Designing a minibinder against a bacterial TauD/TfdA-like protein

Let's begin with an asparagine. It sits on one of the target's helices, a lone polar amide in a run of leucines, alanines and a phenylalanine. The target is a bacterial TauD/TfdA-like domain-containing protein, and the sequence we use may be just one domain of it.

Here is the target: MEVSVSRHGFGAEIRGISTSQPLSDDELAALHDALVSHRAIVVHDLDEDVGWLRRLGRHFGPLVPHILDQYHHPETDEVSIIARNMDSPESRTTATPAGSFWHTDLTYKNEPSDAIFLYATHLPTQGGDTLVADLAAAYADLPKATKERIENLTATHRFGWNTGGGTPKLTDSQENAHPDVMHSVVRGHPMTGEKVLYVNPGYTMCINELPRIEGDALLNALFAHSLNEKYQHRHHWEKGMLLGLDNRATMHKAVNDYDEPRRMLRMIVGHTG

And here is our starting minibinder, 65 residues with two helices joined by a loop: MKKELEERLEDAKEEFIFRVGAMKYDLENNKKKSTPKEFLELAKKYLEELKSVYEKIIKLEKELK

Backbone model:
């Protein structure tokens, strides 16, 4: 297993592993360290093996099934199928492809996601990139006055808040299972201790301690800052790639700039504490 | 004192740039969703905030001289 770090320090490229063999404990520890240290990992040249992918994801923590059965992989509910421009339940249920808005996974839960893994099974000839924003770097570069202003603020996160229709329609019972939740605007990463700007345009609705007009202006300023190209990284997909993102330090967006089939296997790693 | 004022001046310049980014982001998200009147009212709010920070920068520069 070979690990190479991006020249900018964000993301690690991993080669020399195969789905034909179980990962060793040393390999699993190295993958975990790479994700935590570099916020993203790309594993190259993997064959599609749902069982192997599921076992990898489970090493990072519990896998959170999609609430709707139509997104489950036939072999396991711990792997979801995210498809566009194909005959699939997702293609028929949303006007906007899933994940085509800036978000961090599950921030509308009291115990959010630690990580997400995506494996490409079908790619368009052009486009369909994934954008990632480094929220630890974004926090570090905030103006001093802004860091002081937000240090003790909380924000409300709401399922489906500003997703552009990219979330499926839920029953009343399913929606009642997603009450609003609060998180600190600034969070410490549990593994690195780095402070992270913990807001995202998709799910972060308002700043709780401020009047709505003032809080919305601050929140929009934080979004604009975090989306500066300096903190963004564009992932160009190739066949056999597995992308892992640290949801404790990043947000991401699927770019909707293609008309050809695109299909991903997705695993969301839940909170490990 | 002079070092402290220089730090405050740099912080104020960073705040100005931060608010310019916020204005751009918010106006872009609303240019097709709002009436011309609503768009201009939003722009006016940002311009007033930027003017306030601009005046703070000018004041700090005078104090450094």
């Amino acid at each position: 297993m070979e690990v190479s770090v991006s020249r900018h320090g964000f993301g690690a490229e991993i080669r020399g592993i195969s789905t034909s063999q179980p990962l060793s404990d040393d390999e699993l520890a190295a993958l975990h360290d790479a994700l935590v240290s570099h916020r993203a990992i790309v594993v190259h040249d993997l064959d599609e093996d749902v069982g192997w992918l599921r076992r990898l994801g489970r090493h990072f923590g519990p896998l959170v099934p999609h609430i709707l059965d139509q997104y489950h992989h036939p072999e396991t509910d711990e792997v979801s199928i995210i498809a566009r421009n194909m005959d699939s339940p997702e293609s028929r249920t949303t006007a906007t492809p899933a994940g085509s808005f800036w978000h961090t996974d599950l921030t509308y839960k009291n115990e959010p996601s630690d990580a997400i893994f995506l494996y490409a099974t079908h790619l368009p000839t052009q486009g369909g990139d994934t954008l990632v924003a480094d929220l630890a770097a974004a926090y570090a570069d905030l103006p001093k006055a802004t860091k002081e202003r937000i240090e003790n603020l909380t924000a409300t996160h709401r399922f489906g808040w500003n997703t552009g229709g990219g979330t499926p329609k839920l029953t009343d019972s399913q929606e009642n299972a997603h009450p609003d939740v609060m998180h600190s605007v600034v969070r410490g990463h549990p593994m690195t201790g780095e402070k992270v700007l913990y807001v995202n345009p998709g799910y972060t609705m308002c700043i709780n301690e401020l009047p709505r007009i003032e809080g919305d202006a601050l929140l929009n300023a934080l979004f604009a800052h975090s989306l500066n190209e300096k903190y963004q990284h564009r992932h160009h997909w190739e066949k056999g790639m597995l992308l892992g993102l640290d949801n404790r330090a990043t947000m991401h967006k699927a770019v909707n700039d293609y008309d050809e089939p695109r299909r991903m296997l997705r695993m969301i790693v839940g909170h490990t504490g | 004192m002079k070092k402290e004022l220089e730090e405050r001046l740099e912080d104020a310049k960073e705040e100005f740039i931060f608010r310019v980014g916020a204005m751009k982001y918010d106006l872009e998200n609303n240019k097709k969703k709002s009436t011309p009147k609503e768009f201009l009212e939003l722009a006016k709010k940002y311009l007033e905030e930027l003017k306030s920070v601009y005046e703070k920068i000018i004041k700090l520069e005078k104090e450094l001289k």

Every structure and outcome that follows is a computed prediction, and nothing is measured at the bench. Each trial makes substitutions in the best design so far, which I'll call the template, and is judged against it. The starting design has no dependable placement on the target.

Trial 1. We change the binder's Phe18 to Val, Asp26 to Glu and Lys45 to Asp, and here's the takeaway: predicted binding deteriorates. The first helix loses an aromatic ring and gets a longer acid, while a charge reverses on the second. Neither version docks convincingly, so contacts can't tell us why. We keep the template.

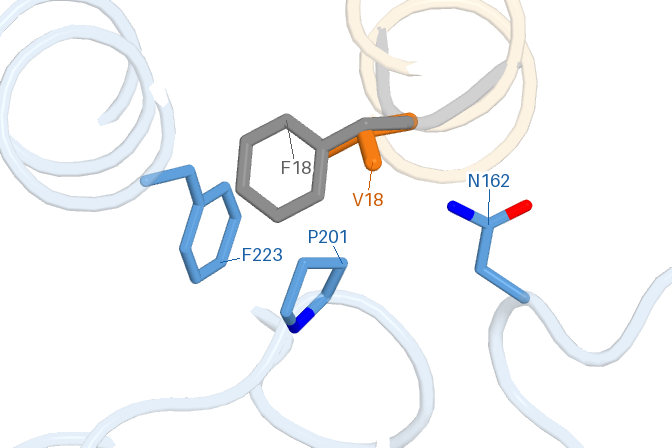
Phe18 to Val, with the old binder overlaid on the new pose, showing the old side chain in gray, the new in orange, and target residues Asn162, Pro201 and Phe223 in blue. Only one of the repeated predictions is pictured each time, with dashes for its possible hydrogen bonds; the discussion ignores those that don't recur across predictions.

Trial 2. With Arg19 to Lys and Tyr25 to Arg, interaction with the target is predicted to be disfavoured. Both lie on the first helix, where one substitution preserves a positive charge and the other adds one in place of a ring. The placement stays uncertain, and we adopt neither.

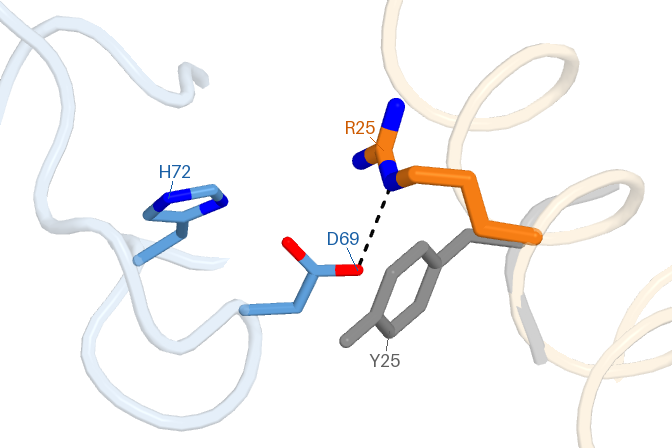
Tyr25 to Arg, with the old binder overlaid on the new pose, near target Asp69 and His72.

Trial 3. Now note Glu49 to Lys: it weakens predicted affinity. This charge reversal on the second helix stands alone, so the loss belongs to it, but we have no trustworthy contacts to explain it. Glu49 stays.

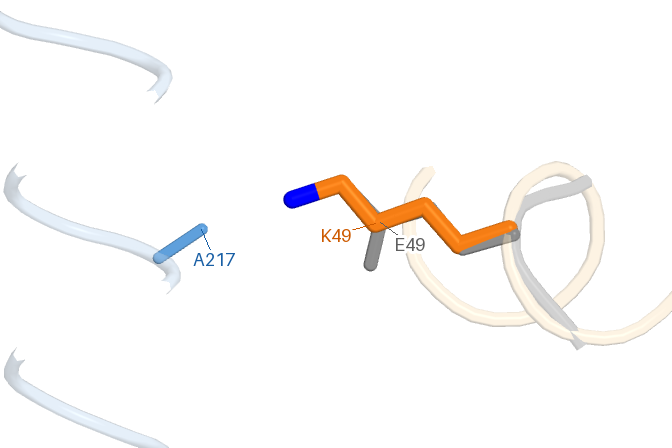
Glu49 to Lys, shown with target Ala217.

Trial 4. Phe18 to Ser with Arg19 to Asn gives a computed loss in affinity. Two large neighbours on the first helix become small and polar, leaving less surface to bury. That might matter, but neither design has a reliable binding mode in which to check it. The template stands.

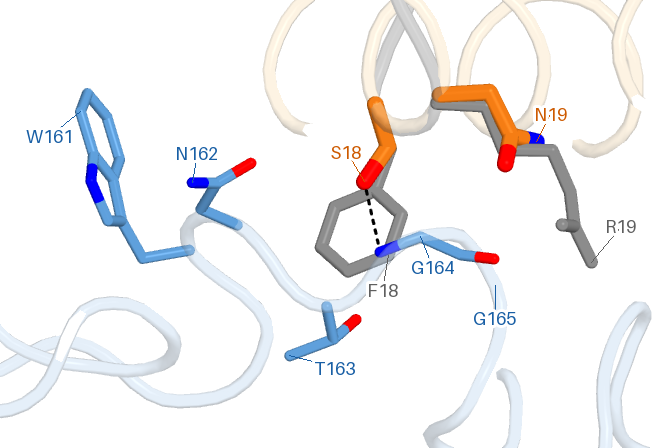
Phe18 to Ser and Arg19 to Asn, with the old binder overlaid on the new pose, beside the target's Trp161 to Gly165 stretch.

Trial 5. With Asp11 to Asn and Tyr25 to Thr, the modelled binder holds the target less firmly. The first helix gives up a negative charge and trades a ring for a β-branched side chain, a kind that helices generally dislike. No credible interface appears, and we drop both.

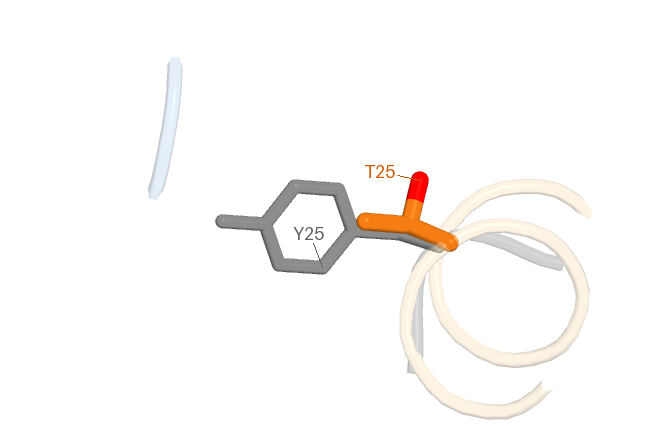
Tyr25 to Thr, with the old binder overlaid on the new pose and no target residue near enough to draw.

Trial 6. On this prediction, Tyr25 to His would make binding weaker. Histidine keeps a ring, though a smaller and more polar one. With the docking still unresolved, I can only say that tyrosine is preferred, and we keep it.

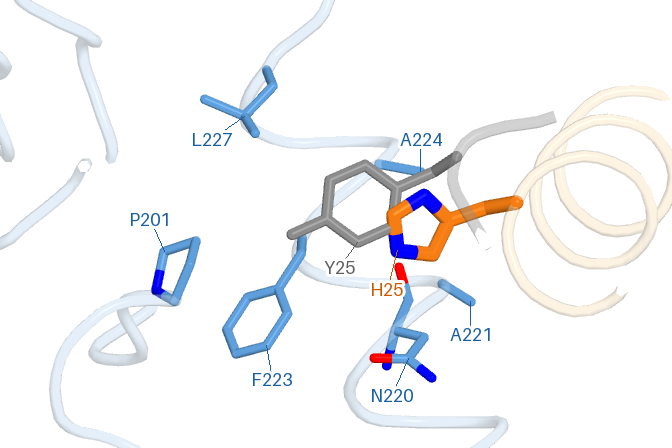
Tyr25 to His, among target residues including Asn220, Phe223, Ala224 and Leu227.

Trial 7. Take Phe18 to Ile together with Glu49 to Trp: predicted binding deteriorates. One helix loses an aromatic side chain and the other gains one, yet the binder finds no definite seat. We can't divide the blame, and neither goes forward.

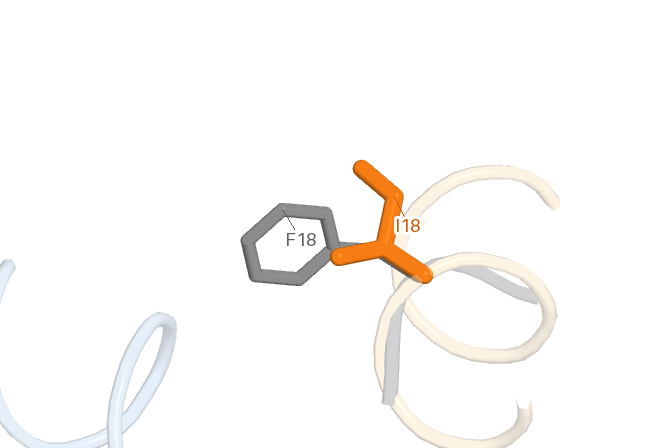
Phe18 to Ile, with the old binder overlaid on the new pose and no target residue within drawing range.

Trial 8. Under Gly21 to Ala and Lys45 to Tyr, the modelled interaction is strongly favoured. Where we had no reliable placement, we now have a defined interface. On the second helix, Tyr45 lies against the target's Ile213, Glu214 and Ala217, plausibly because a broad ring covers that partly hydrophobic patch better than lysine can. On the first, Ala21 just brushes target Ala224, and it may also stiffen the helix. The pair shares the credit and becomes our template.

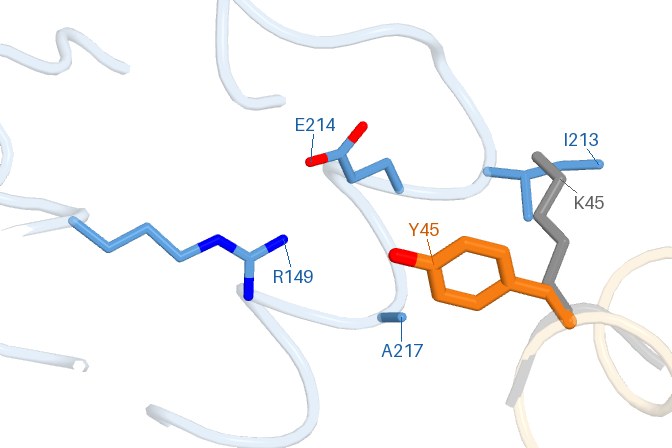
Lys45 to Tyr, with the old binder overlaid on the new pose, beside target Arg149, Ile213, Glu214 and Ala217.

Trial 9. Consider Ala22 to Gly: it improves predicted affinity. Ala22, on the first helix, rests against target Asn220 and Ala221, whereas glycine only skims those residues and Ala224. But look at what happens around it. The binder's Glu14 now meets target Pro143, Phe18 meets Leu222, and Tyr25 meets Leu227, although the binder's Tyr46 gives up a hydrogen bond to Asn220. Glycine usually costs a helix some stability, so my inference is that removing the methyl group lets the helices nestle closer and repays that cost. Gly22 joins the template.

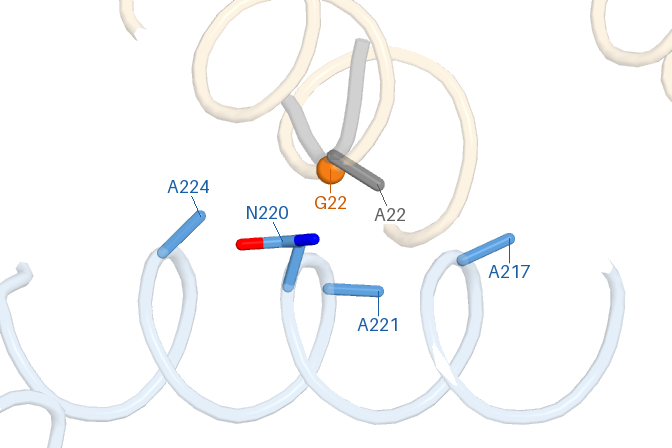
Ala22 to Gly, facing target Ala217, Asn220, Ala221 and Ala224.

Trial 10. Glu15 to Leu, Lys32 to Asp and Leu40 to Arg together bring a computed gain in affinity. On the first helix, Glu15 grazes target Pro143 and Ala145, and leucine extends that light touch to Thr146. A nonpolar side chain may suit this uncharged patch better. Positions 32, in the loop, and 40, on the second helix, make no persistent contact before or after. Meanwhile the binder's Asn30 gains a hydrogen bond to target Asn220. We can't isolate the cause, and all three carry forward.

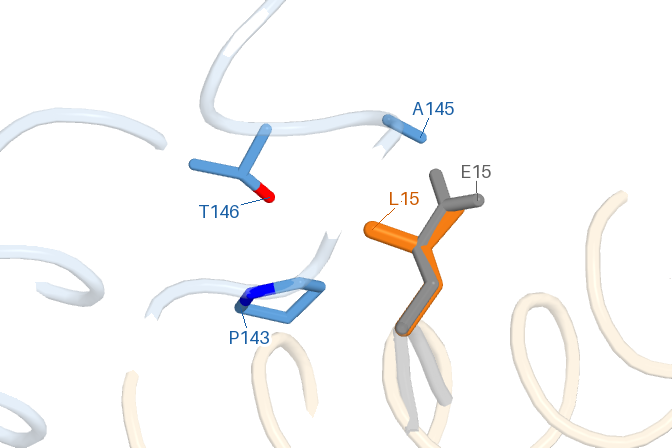
Glu15 to Leu, next to target Pro143, Ala145 and Thr146.

Trial 11. With Gly22 to Leu and Tyr25 to Val, the binder is predicted to hold the target far less firmly. In the template, Gly22 lies close over the target helix, and Tyr25 spreads across target Asn220, Phe223, Ala224 and Leu227. The variant no longer docks with any certainty. Leucine probably crowds a spot where even alanine is less welcome than glycine, and valine can hardly cover what tyrosine does. Either could be responsible, and we take neither.

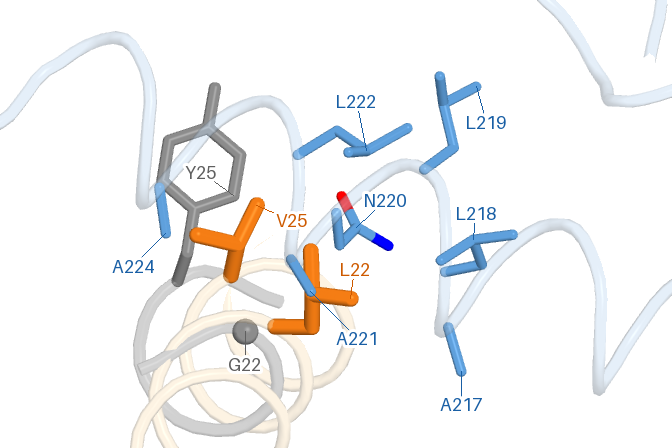
Tyr25 to Val and Gly22 to Leu, with the variant overlaid on the earlier design's pose, against target residues including Ala217, Asn220, Ala221 and Ala224.

Trial 12. The prediction for Asn29 to His, Tyr46 to Phe and Glu63 to Leu is weaker binding. On the second helix, Phe46 sits against target Ala217 just as tyrosine does, and positions 29 and 63 have no lasting contact in either design. The losses come elsewhere: the binder's Glu14 leaves Pro143, Tyr25 leaves Leu227, and Asn30 loses its hydrogen bond to Asn220. That suggests a small shift in seating, though the contacts don't reveal which substitution causes it. The template is unchanged.

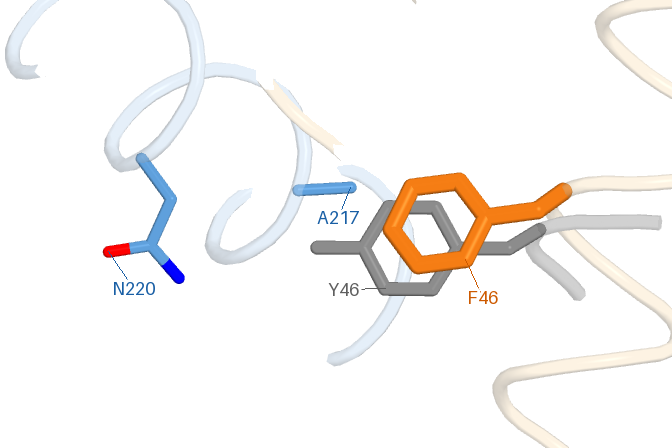
Tyr46 to Phe, shown with target Ala217 and Asn220.

Trial 13. Here's the takeaway for Glu14 to Leu with Gly22 to Ser: predicted binding deteriorates sharply. In the template, Glu14 leans on target Pro143, and Gly22 skims Asn220, Ala221 and Ala224. With the substitutions, that well-defined arrangement disappears. Serine is small, but it puts a side chain back at 22, which fits the idea that there is no room. Leu14 could also be at fault, and both are set aside.

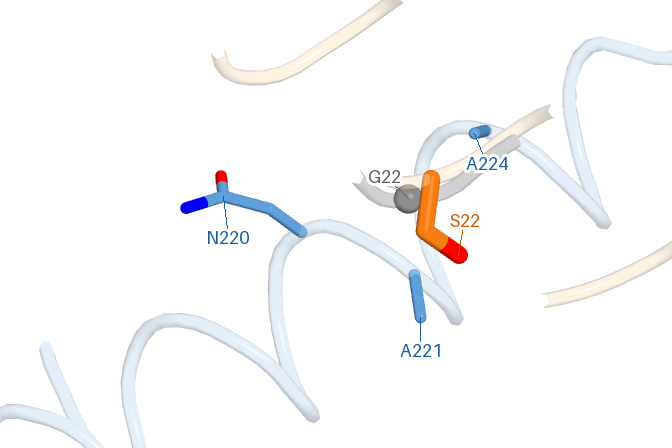
Gly22 to Ser, opposite target Asn220, Ala221 and Ala224.

Trial 14. Under Asp26 to Ser, the computed interaction is disfavoured. This first-helix position both touches and hydrogen bonds to target Asn220, whichever side chain it carries. What goes missing is the bond from the binder's Asn30 to that same asparagine. Perhaps aspartate holds the amide, or the nearby loop, in a geometry that serves both partners. We retain Asp26.

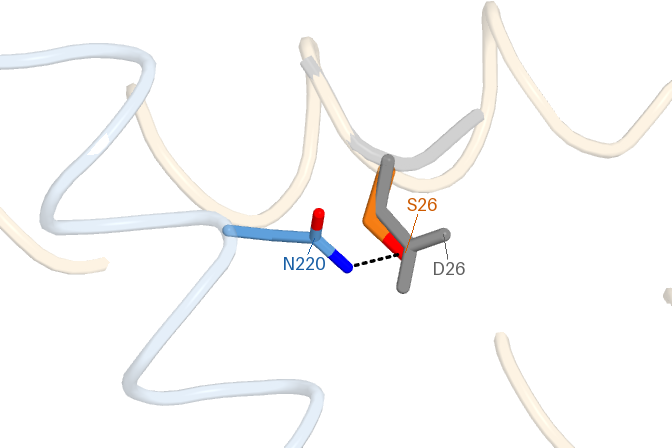
Asp26 to Ser, beside target Asn220.

Trial 15. Now note Glu14 to Arg: it greatly weakens predicted affinity. Glutamate rests on target Pro143, but with arginine the binder adopts a different pose. Arg14 makes a salt bridge with target Asp216 and a hydrogen bond to the backbone of Met205, while pressing against Arg212, a like charge. Those new bonds apparently fail to make up for that repulsion and for leaving the earlier pose. Glu14 stays.

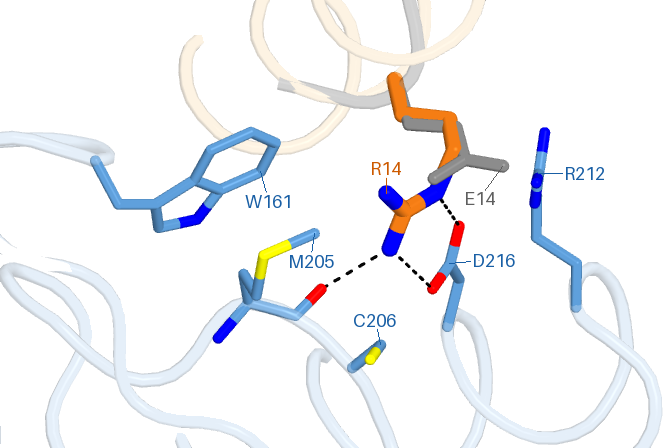
Glu14 to Arg, with the old binder overlaid on the new pose, among target residues including Met205, Arg212 and Asp216.

The best design overall is therefore the template from trial 10, carrying Glu15 to Leu, Gly21 to Ala, Ala22 to Gly, Lys32 to Asp, Leu40 to Arg and Lys45 to Tyr. It is predicted to bind far better than the start, through a confidently modelled interface.

Here is its sequence: MKKELEERLEDAKELFIFRVAGMKYDLENNKDKSTPKEFRELAKYYLEELKSVYEKIIKLEKELK

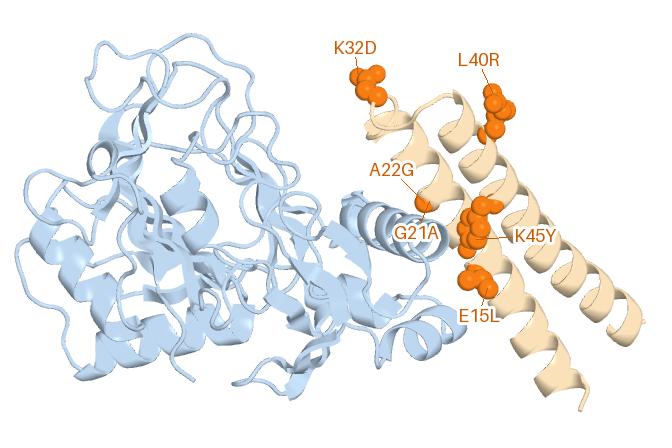
The whole final complex, with the target in pale blue, the binder in pale orange, and side chains that differ from the start as orange spheres.

So what does this target want? The predictions favour aromatic rings on either side of a very close helix contact. The binder's Phe18 lies among target Leu142, Pro143, Thr146, Leu218, Ala221, Leu222 and His225. Tyr25 covers the patch around Phe223 and Leu227, while Tyr45 and Tyr46 gather around Ala217. In the middle, glycine is preferred at binder position 22, with alanine beside it at 21, a substitution tested only together with Tyr45.

The predictions also favour polar partners for our asparagine, target Asn220, supplied by the binder's Asp26 and Asn30. At the edges, the binder's Glu14 and Leu15 sit by Pro143, and Lys33 hydrogen bonds to Asn162. One possible strain remains, since the binder's Arg19 lies near the like-charged target Arg149.

They argue against a side chain at 22, arginine at 14 and serine at 26. They also lean against smaller residues at 18 and 25, although that evidence comes from combined substitutions or from designs without a dependable placement.